The starting design was a helical minibinder of 65 residues, modelled with its first helix lying across helices and loops of the DNA repair protein methylated-DNA--[protein]-cysteine S-methyltransferase.

The target sequence was: MAEIEHRYHIFETAGGYCGIAWSSRGISRFQLPTRSADATERNLRRRDPTAQPADPTPEISQAIAAAKRYFNGEKIDFSDFRLDLEGQEDFFRQIYDALRRVGWGHTTTYGTLAKELGAGPQAARDVGQAMAKNPVPLIIPCHRVLAAGGKVGGFSAPGGATAKVHMLELEGVRLAPPEPAQQSLLL

The binder began as: SEELYSEIGDLMIKLYEHFDDEEAKEVFGGDQDEEAGAKDEKEMRRLFRKLERKVLRKIAEKLAQ

This is the structural model for those sequences.
């Protein structure tokens, strides 16, 4: 028999249009928000071209509702949603499992994750690769992985550097010694 | 060090944003052997900077196409 078909749905949040893909095993992909439903759909379909549009199941509807509340600024725990990571290599799954334990408003660093995998340049490369290829951002919270010294870090999500900062701000995370509030007044 | 590992992670994100697995392996070539042979952090940082310039050059070349 053919493998389990992937389905997807595009939905609006306060942060913009998100996408979610799933199989009978669980959530297989999440697309962080863009300002356009069509752009979000194109981004999601580029990463999963076989997925077909569908109405959410009850389980997926719960994940969608949780994502909407998250982008409204609520504290949400995504750790109990089932994920379908069958297409992911085993060492990526180890990194993602560790990352899923980093809760709302908490952070880790590339260095900490690399040390959990055995430390050294190869472990750091593996962590960076896993972040770049994260199929389910938000739920696998790659936005909570910081560079040294509380810095946001480079390209933890393509096109999502602004989104990463916004998500950390929603979670109340301070990224470096805070600049005076006067910077916001200059806006 | 944590800073070096963060820089390596950031570089990998940039690389895989532009290249697939096979292309990335070509960019790394023999550089992995040099990193494995590094004797201290100063040497590791030197080798990383060399790799960083190579990766950024390859990205720029790809974007110019």
């Amino acid at each position: 028999m053919a493998e389990i078909e992937h389905r997807y749905h595009i939905f609006e949040t306060a942060g913009g249009y998100c996408g979610i893909a799933w199989s009978s095993r669980g959530i297989s992909r999440f697309q962080l928000p863009t300002r356009s439903a069509d752009a979000t759909e194109r981004n999601l379909r580029r990463r999963d071209p076989t997925a077909q549009p569908a109405d959410p199941t009850p389980e997926i509807s719960q994940a969608i509702a949780a994502a909407k509340r998250y982008f409204n600024g609520e504290k949400i725990d995504f750790s109990d949603f089932r994920l379908d990571l069958e297409g992911q290599e085993d060492f990526f799954r180890q990194i993602y499992d560790a990352l899923r334990r980093v809760g709302w408003g908490h952070t880790t660093t590339y260095g900490t994750l690399a040390k959990e995998l055995g430390a050294g340049p190869q472990a750091a490369r593996d962590v960076g690769q896993a972040m770049a290829k994260n199929p389910v951002p938000l739920i696998i919270p790659c936005h909570r992985v910081l560079a040294a010294g509380g810095k946001v870090g480079g390209f933890s999500a393509p096109g999502g550097a602004t989104a990463k900062v916004h998500m950390l701000e929603l979670e109340g995370v301070r990224l470096a010694p805070p600049e005076p509030a006067q910077q916001s007044l200059l806006l | 060090s944590e800073e070096l590992y963060s820089e390596i992670g950031d570089l990998m994100i940039k690389l895989y944003e532009h290249f697939d697995d096979e292309e990335a392996k070509e960019v790394f070539g023999g550089d992995q052997d040099e990193e494995a042979g590094a004797k201290d952090e100063k040497e590791m940082r030197r080798l990383f900077r060399k790799l960083e310039r190579k990766v950024l050059r390859k990205i720029a070349e790809k974007l110019a196409q």

Every structure and every effect on binding described here was computed, and none was measured in a laboratory.

Along the binder's first helix, Glu2, Ser6 and Asp10 hydrogen-bonded to target loops, while Tyr5, Ile8, Met12 and Tyr16 lay mostly against target helices. Ile13 sat among the target's Tyr110, Gly128, Met131, Ala132 and Phe155. From the later helices, Asp21 paired with target Lys133, Phe28 and Glu35 met target Arg125, and Met44 touched target Pro121. This design was the first lead, and each mutant was built on the current lead and compared with it.

The first mutant changed tyrosine 5 to glutamine and phenylalanine 28 to methionine, and was predicted to grip the target more loosely than the lead. Tyr5 had rested against target Gly111, Gly120 and Ala124, with a hydrogen bond to the Gly120 backbone, and Phe28, in the second helix, had leaned on Arg125. The mutant could not be placed reliably. Losing aromatic surface was a plausible cause, but neither edit could be singled out.

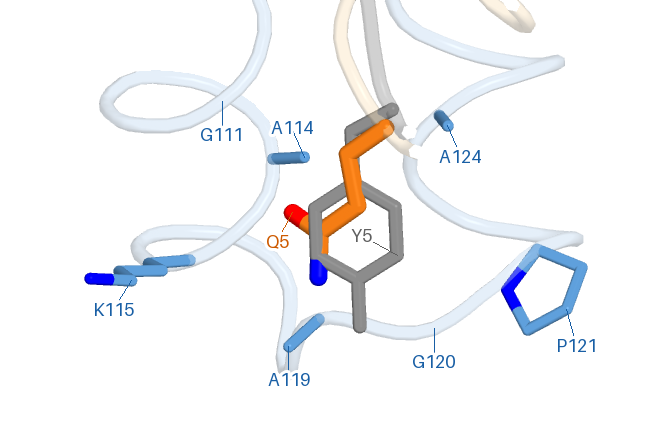
Tyrosine 5 to glutamine near target Gly111, Gly120 and Ala124, with the old side chain gray, the new one orange and target residues blue. Throughout, dashed lines are the polar contacts of just the one model drawn; the discussion ignores those that don't recur across predictions.

Carrying aspartate 10 to glutamate and aspartate 21 to glutamate, the binder formed a modelled interaction that roughly matched the current lead's. Glu10 gave up the packing on target Gly153 and the hydrogen bond to the Gly154 backbone. Glu21, in the second helix, kept the salt bridge to Lys133 but approached the target's like-charged Glu89. Neither edit was kept.

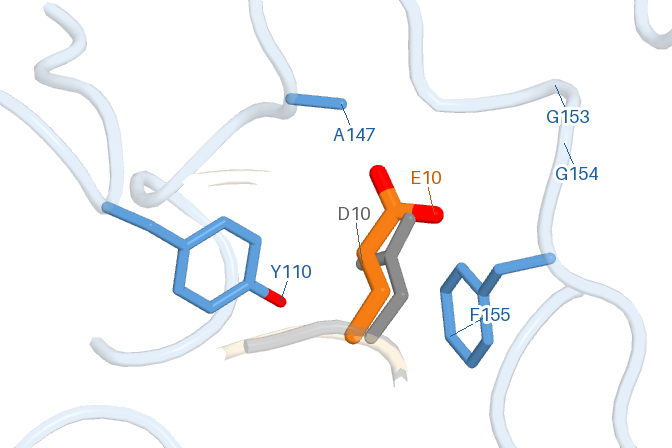
Aspartate 10 to glutamate, beside target Tyr110, Ala147, Gly153 and Gly154.

After glutamate 17 to phenylalanine and glutamine 32 to tryptophan, the binder showed a loss in predicted affinity. Glu17, in the first helix, had only grazed target Phe155, as Gln32, in the third, had grazed Arg125. No trustworthy pose emerged, so contacts could not explain the loss.

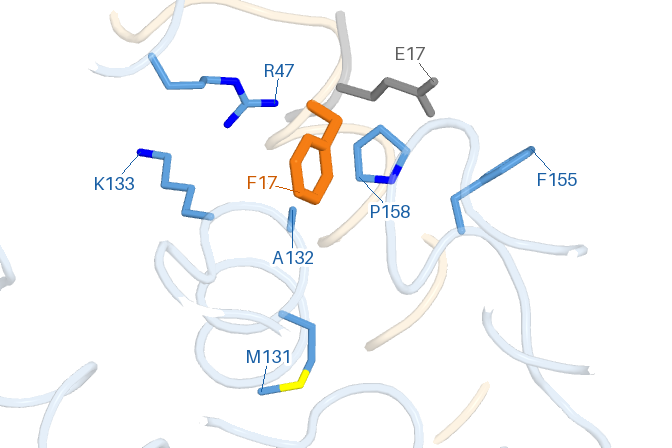
Glutamate 17 to phenylalanine, laid onto the earlier design's pose near target Ala132, Lys133 and Phe155.

With glycine 9 to serine, tyrosine 16 to glutamate and glutamine 32 to tryptophan applied, predicted binding was maintained, and the lead stayed. Ser9 met target Tyr110 and hydrogen-bonded to the Ala124 backbone. Glu16 traded packing on Gln129 and Lys133 for a hydrogen bond to Gln129 and contact with Ala132. Trp32 reached Pro121, while the binder's Glu35 lost its salt bridge. Gains and losses may have cancelled. Since tryptophan was tolerated here, suspicion for the previous loss shifted toward Phe17.

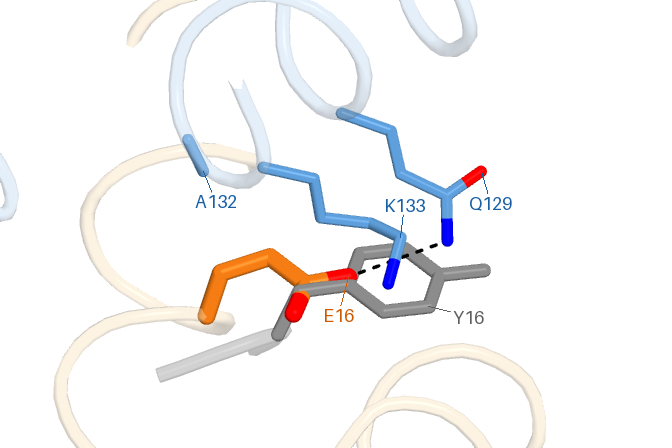
Tyrosine 16 to glutamate, with target Gln129, Ala132 and Lys133.

For the isoleucine 13 to methionine mutant, the computed interaction benefited greatly, and this became the current lead. Met13 retained all of isoleucine's partners and also reached Gly154 and Ser156 in the target loop. A longer, unbranched hydrophobic side chain probably fitted this pocket more fully. Elsewhere, the binder's Tyr5 picked up target Lys115, and Ser6 hydrogen-bonded to target Thr109.

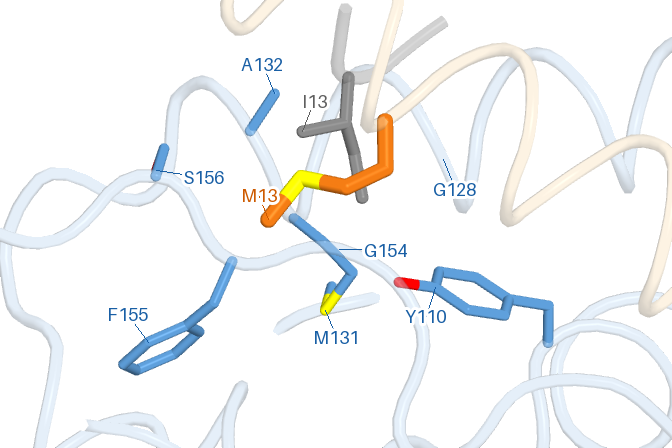
Isoleucine 13 to methionine, among target Tyr110, Met131, Gly154, Phe155 and Ser156.

Once aspartate 10 to glutamate was made alone, the binder was expected to grip about as tightly as the current lead. Glu10 still lay against target Tyr110 and Ala147 but lost Gly153 and the bond to Gly154, and Met13 slipped from Phe155 and Ser156. These losses apparently cost little, and the lead was unchanged.

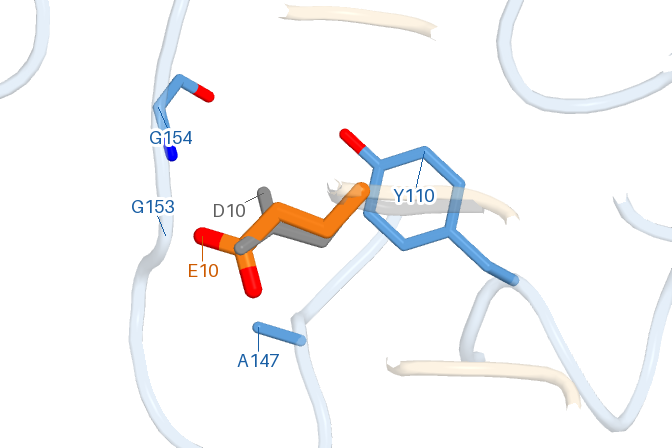
Aspartate 10 to glutamate, near target Tyr110, Ala147, Gly153 and Gly154.

Carrying aspartate 10 to glutamate, glutamate 17 to lysine and phenylalanine 28 to leucine, the binder formed a stronger predicted interaction than the current lead, and all three edits were carried forward. This time Glu10 held the bond to target Gly154. Lys17 hydrogen-bonded to the backbones of target Phe155, Leu186 and Leu187, where glutamate had simply rested on Ser156. Leu28 let go of Arg125. Lysine's amine suits backbone carbonyls, but the gain could not be assigned to any one edit.

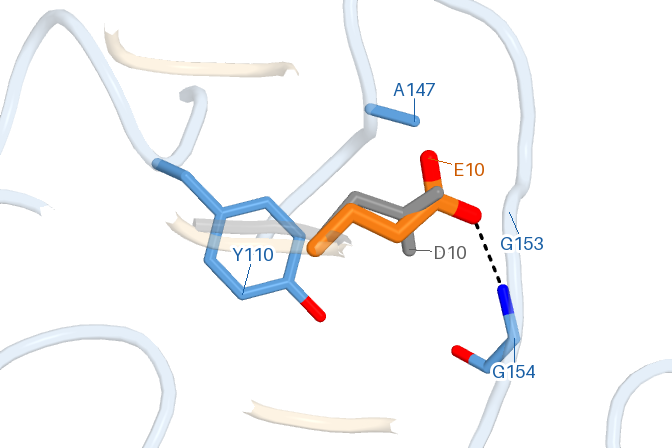
Aspartate 10 to glutamate, one of this mutant's edits, with target Tyr110, Ala147 and Gly154.

After methionine 13 to tyrosine, the binder showed a large loss in computed affinity. The ring still touched target Tyr110, Gly128, Met131 and Ala132, but no longer Gly154 or Phe155, and the binder's Glu10 and Lys17 lost their hydrogen bonds to that same loop. A rigid ring with a polar tip probably could not settle as methionine had, disturbing its neighbours too.

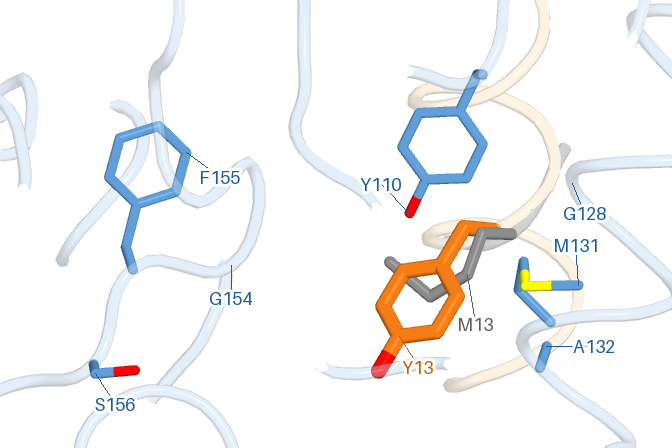
Methionine 13 to tyrosine, among target Tyr110, Gly128, Met131, Ala132 and Phe155.

With glycine 9 to histidine and leucine 28 to glutamine applied, predicted binding was sharply reduced. Gly9 had lightly touched target Tyr110, Ala124 and Gly128, whereas Leu28 had no lasting partner. The mutant had no dependable pose. Histidine may have been too large for a gap that had admitted serine, though an effect of Gln28 could not be excluded.

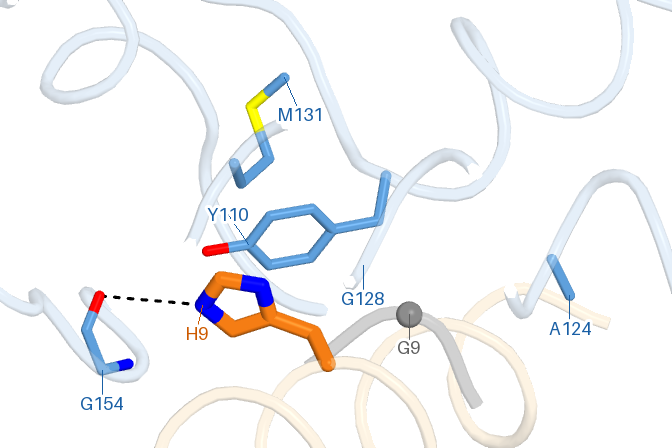
Glycine 9 to histidine, facing target Tyr110, Ala124 and Gly128.

The modelled interaction of the glutamate 35 to methionine mutant was essentially unaffected, so the lead stood. The third helix lost its salt bridge to target Arg125, and methionine merely brushed that residue and Pro121. The charge pair seemed dispensable, as salt bridges often are when water competes for them.

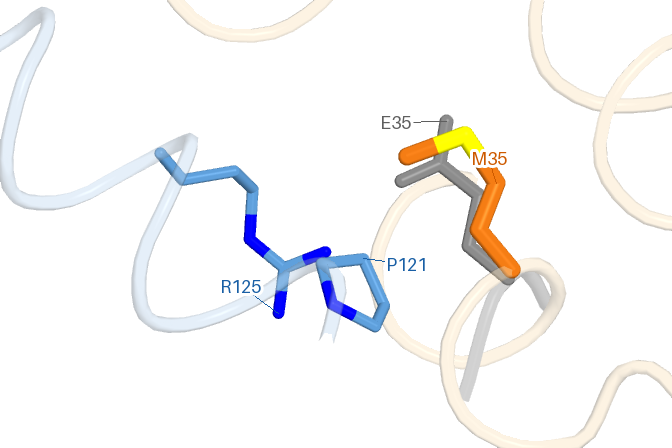
Glutamate 35 to methionine, beside target Pro121 and Arg125.

Once lysine 17 to serine was made, the binder was predicted to hold on about as tightly as the current lead, which stayed in place. Serine only skimmed target Ala132 and Ser156, lysine's backbone hydrogen bonds vanished, and Met13 lost Phe155. That argued against those bonds being the main source of the earlier three-edit gain.

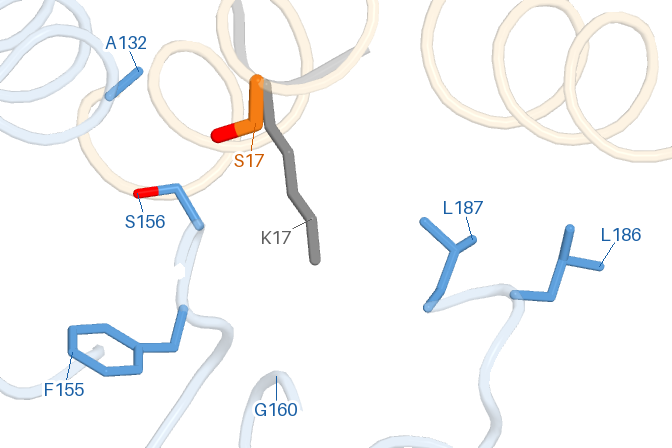
Lysine 17 to serine, with target Phe155, Ser156, Leu186 and Leu187.

Carrying serine 6 to tyrosine and histidine 18 to tyrosine, the binder formed a far weaker computed interaction than the current lead. Ser6 had hydrogen-bonded to target Thr109 and the Gly111 backbone. Tyr6 abandoned those bonds and lay against Tyr110 and Ala147, which the binder's Glu10 ceased to touch. Position 18, also in the first helix, had no stable contact before or after, so crowding at position 6 was the likelier cause.

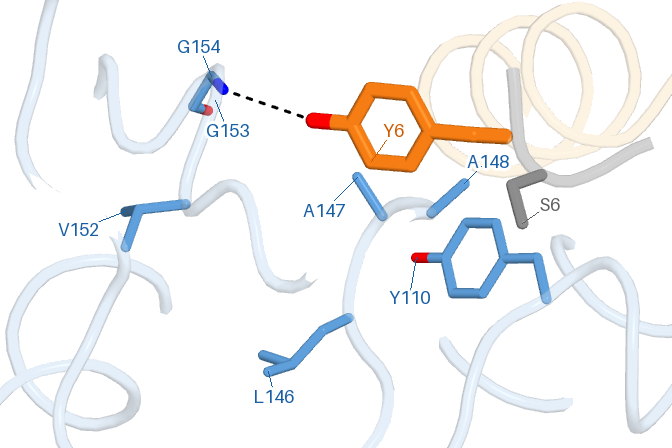
Serine 6 to tyrosine, near target Tyr110, Ala147 and Ala148.

After isoleucine 8 to alanine, glutamine 32 to tyrosine and leucine 51 to lysine, predicted affinity fell steeply. Alanine surrendered most of isoleucine's packing on target Ala124 and Arg125. Tyr32 only grazed Gln122 and Arg125, whereas glutamine had by now rested against the arginine. Lys51, in the fourth helix, put a positive charge near that same residue. New salt bridges from the binder's Glu2 and Asp33 evidently did not compensate, and any of the edits could have contributed.

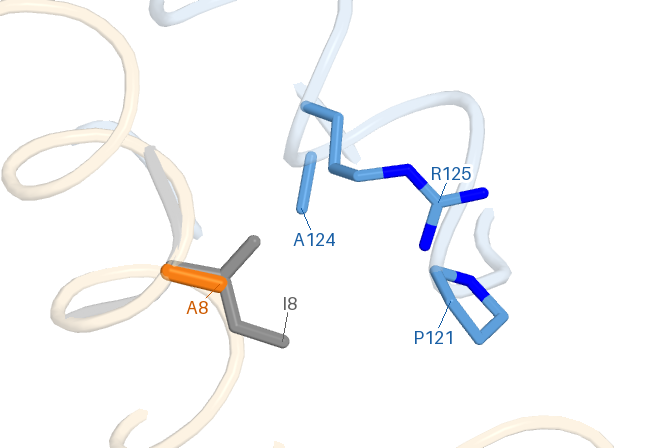
Isoleucine 8 to alanine, opposite target Pro121, Ala124 and Arg125.

With glutamate 2 to aspartate, serine 6 to glutamate and lysine 17 to glutamate applied, modelled binding was greatly reduced. Asp2 formed a salt bridge with target Lys115 but lost the hydrogen bonds to Thr109 and Thr112. Glu6 kept serine's bond to Thr109 but not the one to the Gly111 backbone. Glu17 made only glancing contact, and Glu10 lost its bond to Gly154. Loosening both ends of the helix together may have been too much.

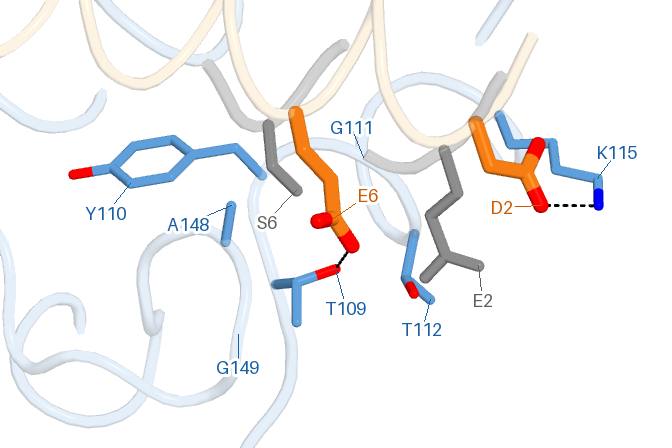
Serine 6 to glutamate and glutamate 2 to aspartate, with target Thr109, Gly111, Thr112 and Lys115.

For the glutamate 2 to threonine mutant, the predicted interaction was little changed, and the edit was not kept. Threonine also lost the bonds to target Thr109 and Thr112, but stayed against Gly111 and Lys115 and hydrogen-bonded to the lysine. This position did not appear to need a negative charge.

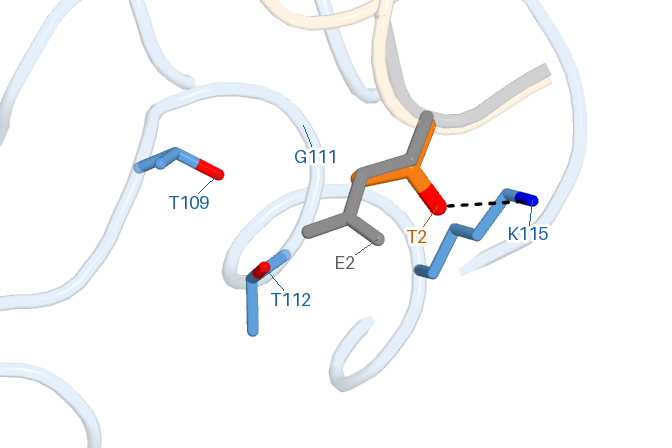
Glutamate 2 to threonine, beside target Thr109, Gly111, Thr112 and Lys115.

Once glutamine 32 to phenylalanine and glutamate 35 to methionine were made, the binder was expected to grip more tightly than the current lead, and it took over. Phe32 spread across target Pro121, Gln122 and Arg125, while Met35 gave up the salt bridge and only brushed Pro121. The binder's Tyr16 gained a hydrogen bond to Arg125. Because Met35 alone had been neutral on the same lead, Phe32 probably drove the gain, at least in Met35's company. A flat ring suits proline and the hydrocarbon stem of arginine, although tryptophan and tyrosine, alongside other edits, had brought no improvement.

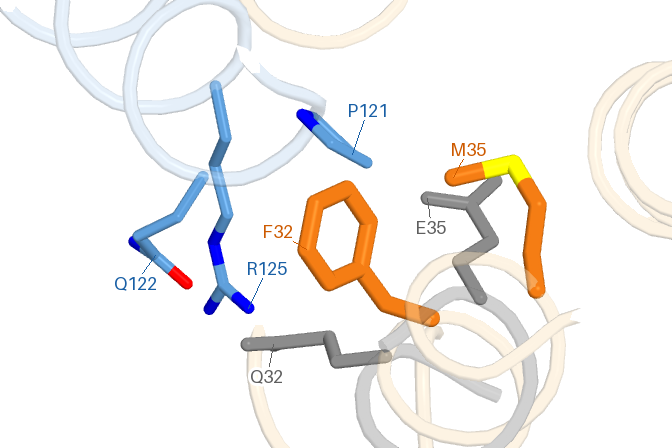
Glutamine 32 to phenylalanine and glutamate 35 to methionine, with target Pro121, Gln122 and Arg125.

Carrying serine 6 to aspartate, the binder formed a computed interaction on a par with the current lead's and did not replace it. Aspartate preserved the bond to the target's Gly111 backbone and the contact with Ala148, and added a bond to Thr109. A short polar side chain seemed to fit where the longer glutamate and tyrosine had lost the backbone bond.

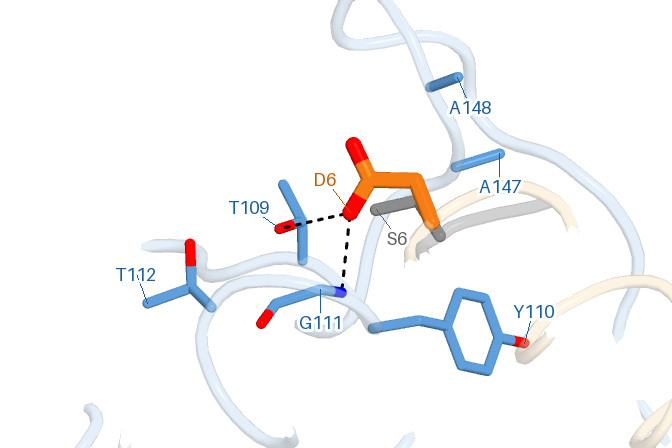
Serine 6 to aspartate, near target Thr109, Gly111 and Ala148.

After lysine 17 to alanine, predicted affinity stayed about level with the current lead's, and lysine was retained. The bond to the target's Phe155 backbone disappeared, as did Met13's contact with that residue and Glu2's salt bridge to Lys115. As with serine, removing lysine's contacts appeared to cost little.

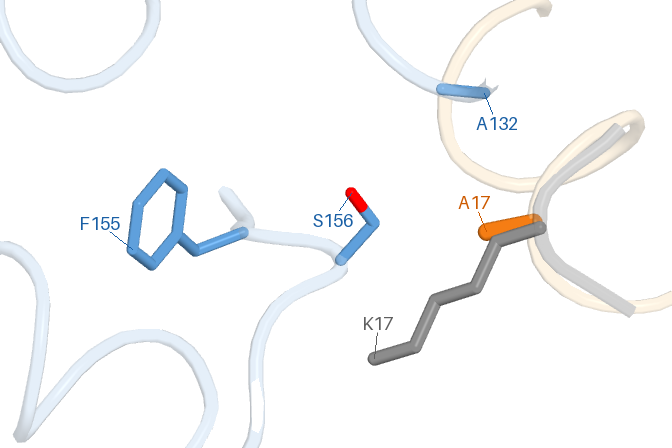
Lysine 17 to alanine, beside target Ala132, Phe155 and Ser156.

The best design overall, predicted to bind far better than the start, carried Glu10, Met13, Lys17, Leu28, Phe32 and Met35, and its interface was modelled with confidence.

Its sequence was: SEELYSEIGELMMKLYKHFDDEEAKEVLGGDFDEMAGAKDEKEMRRLFRKLERKVLRKIAEKLAQ

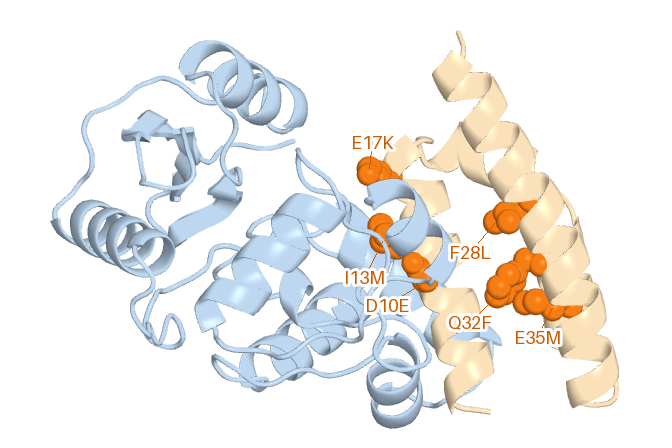
The whole final complex, with the target pale blue, the binder pale orange and the side chains that differ from the start as orange spheres.

What the predictions favored for this target was a first helix anchored by a flexible hydrophobic residue at position 13, with methionine well ahead of isoleucine or tyrosine at reaching from target Tyr110 and Met131 to the Gly154 loop. They also favored phenylalanine at binder position 32, alongside Met35, over target Pro121 and Arg125. Less certainly, since the evidence came largely from combined edits, they favored tyrosine at 5, a short hydrogen-bonding residue at 6, a substantial hydrophobic one at 8 and a small one at 9. Binder positions 2, 10, 17 and 35 tolerated single substitutions despite their polar contacts. The predictions weighed most clearly against tyrosine at 13, and more tentatively against bulk at 6 or 9, trimming 5 or 8, and placing a positive charge beside the target's Arg125.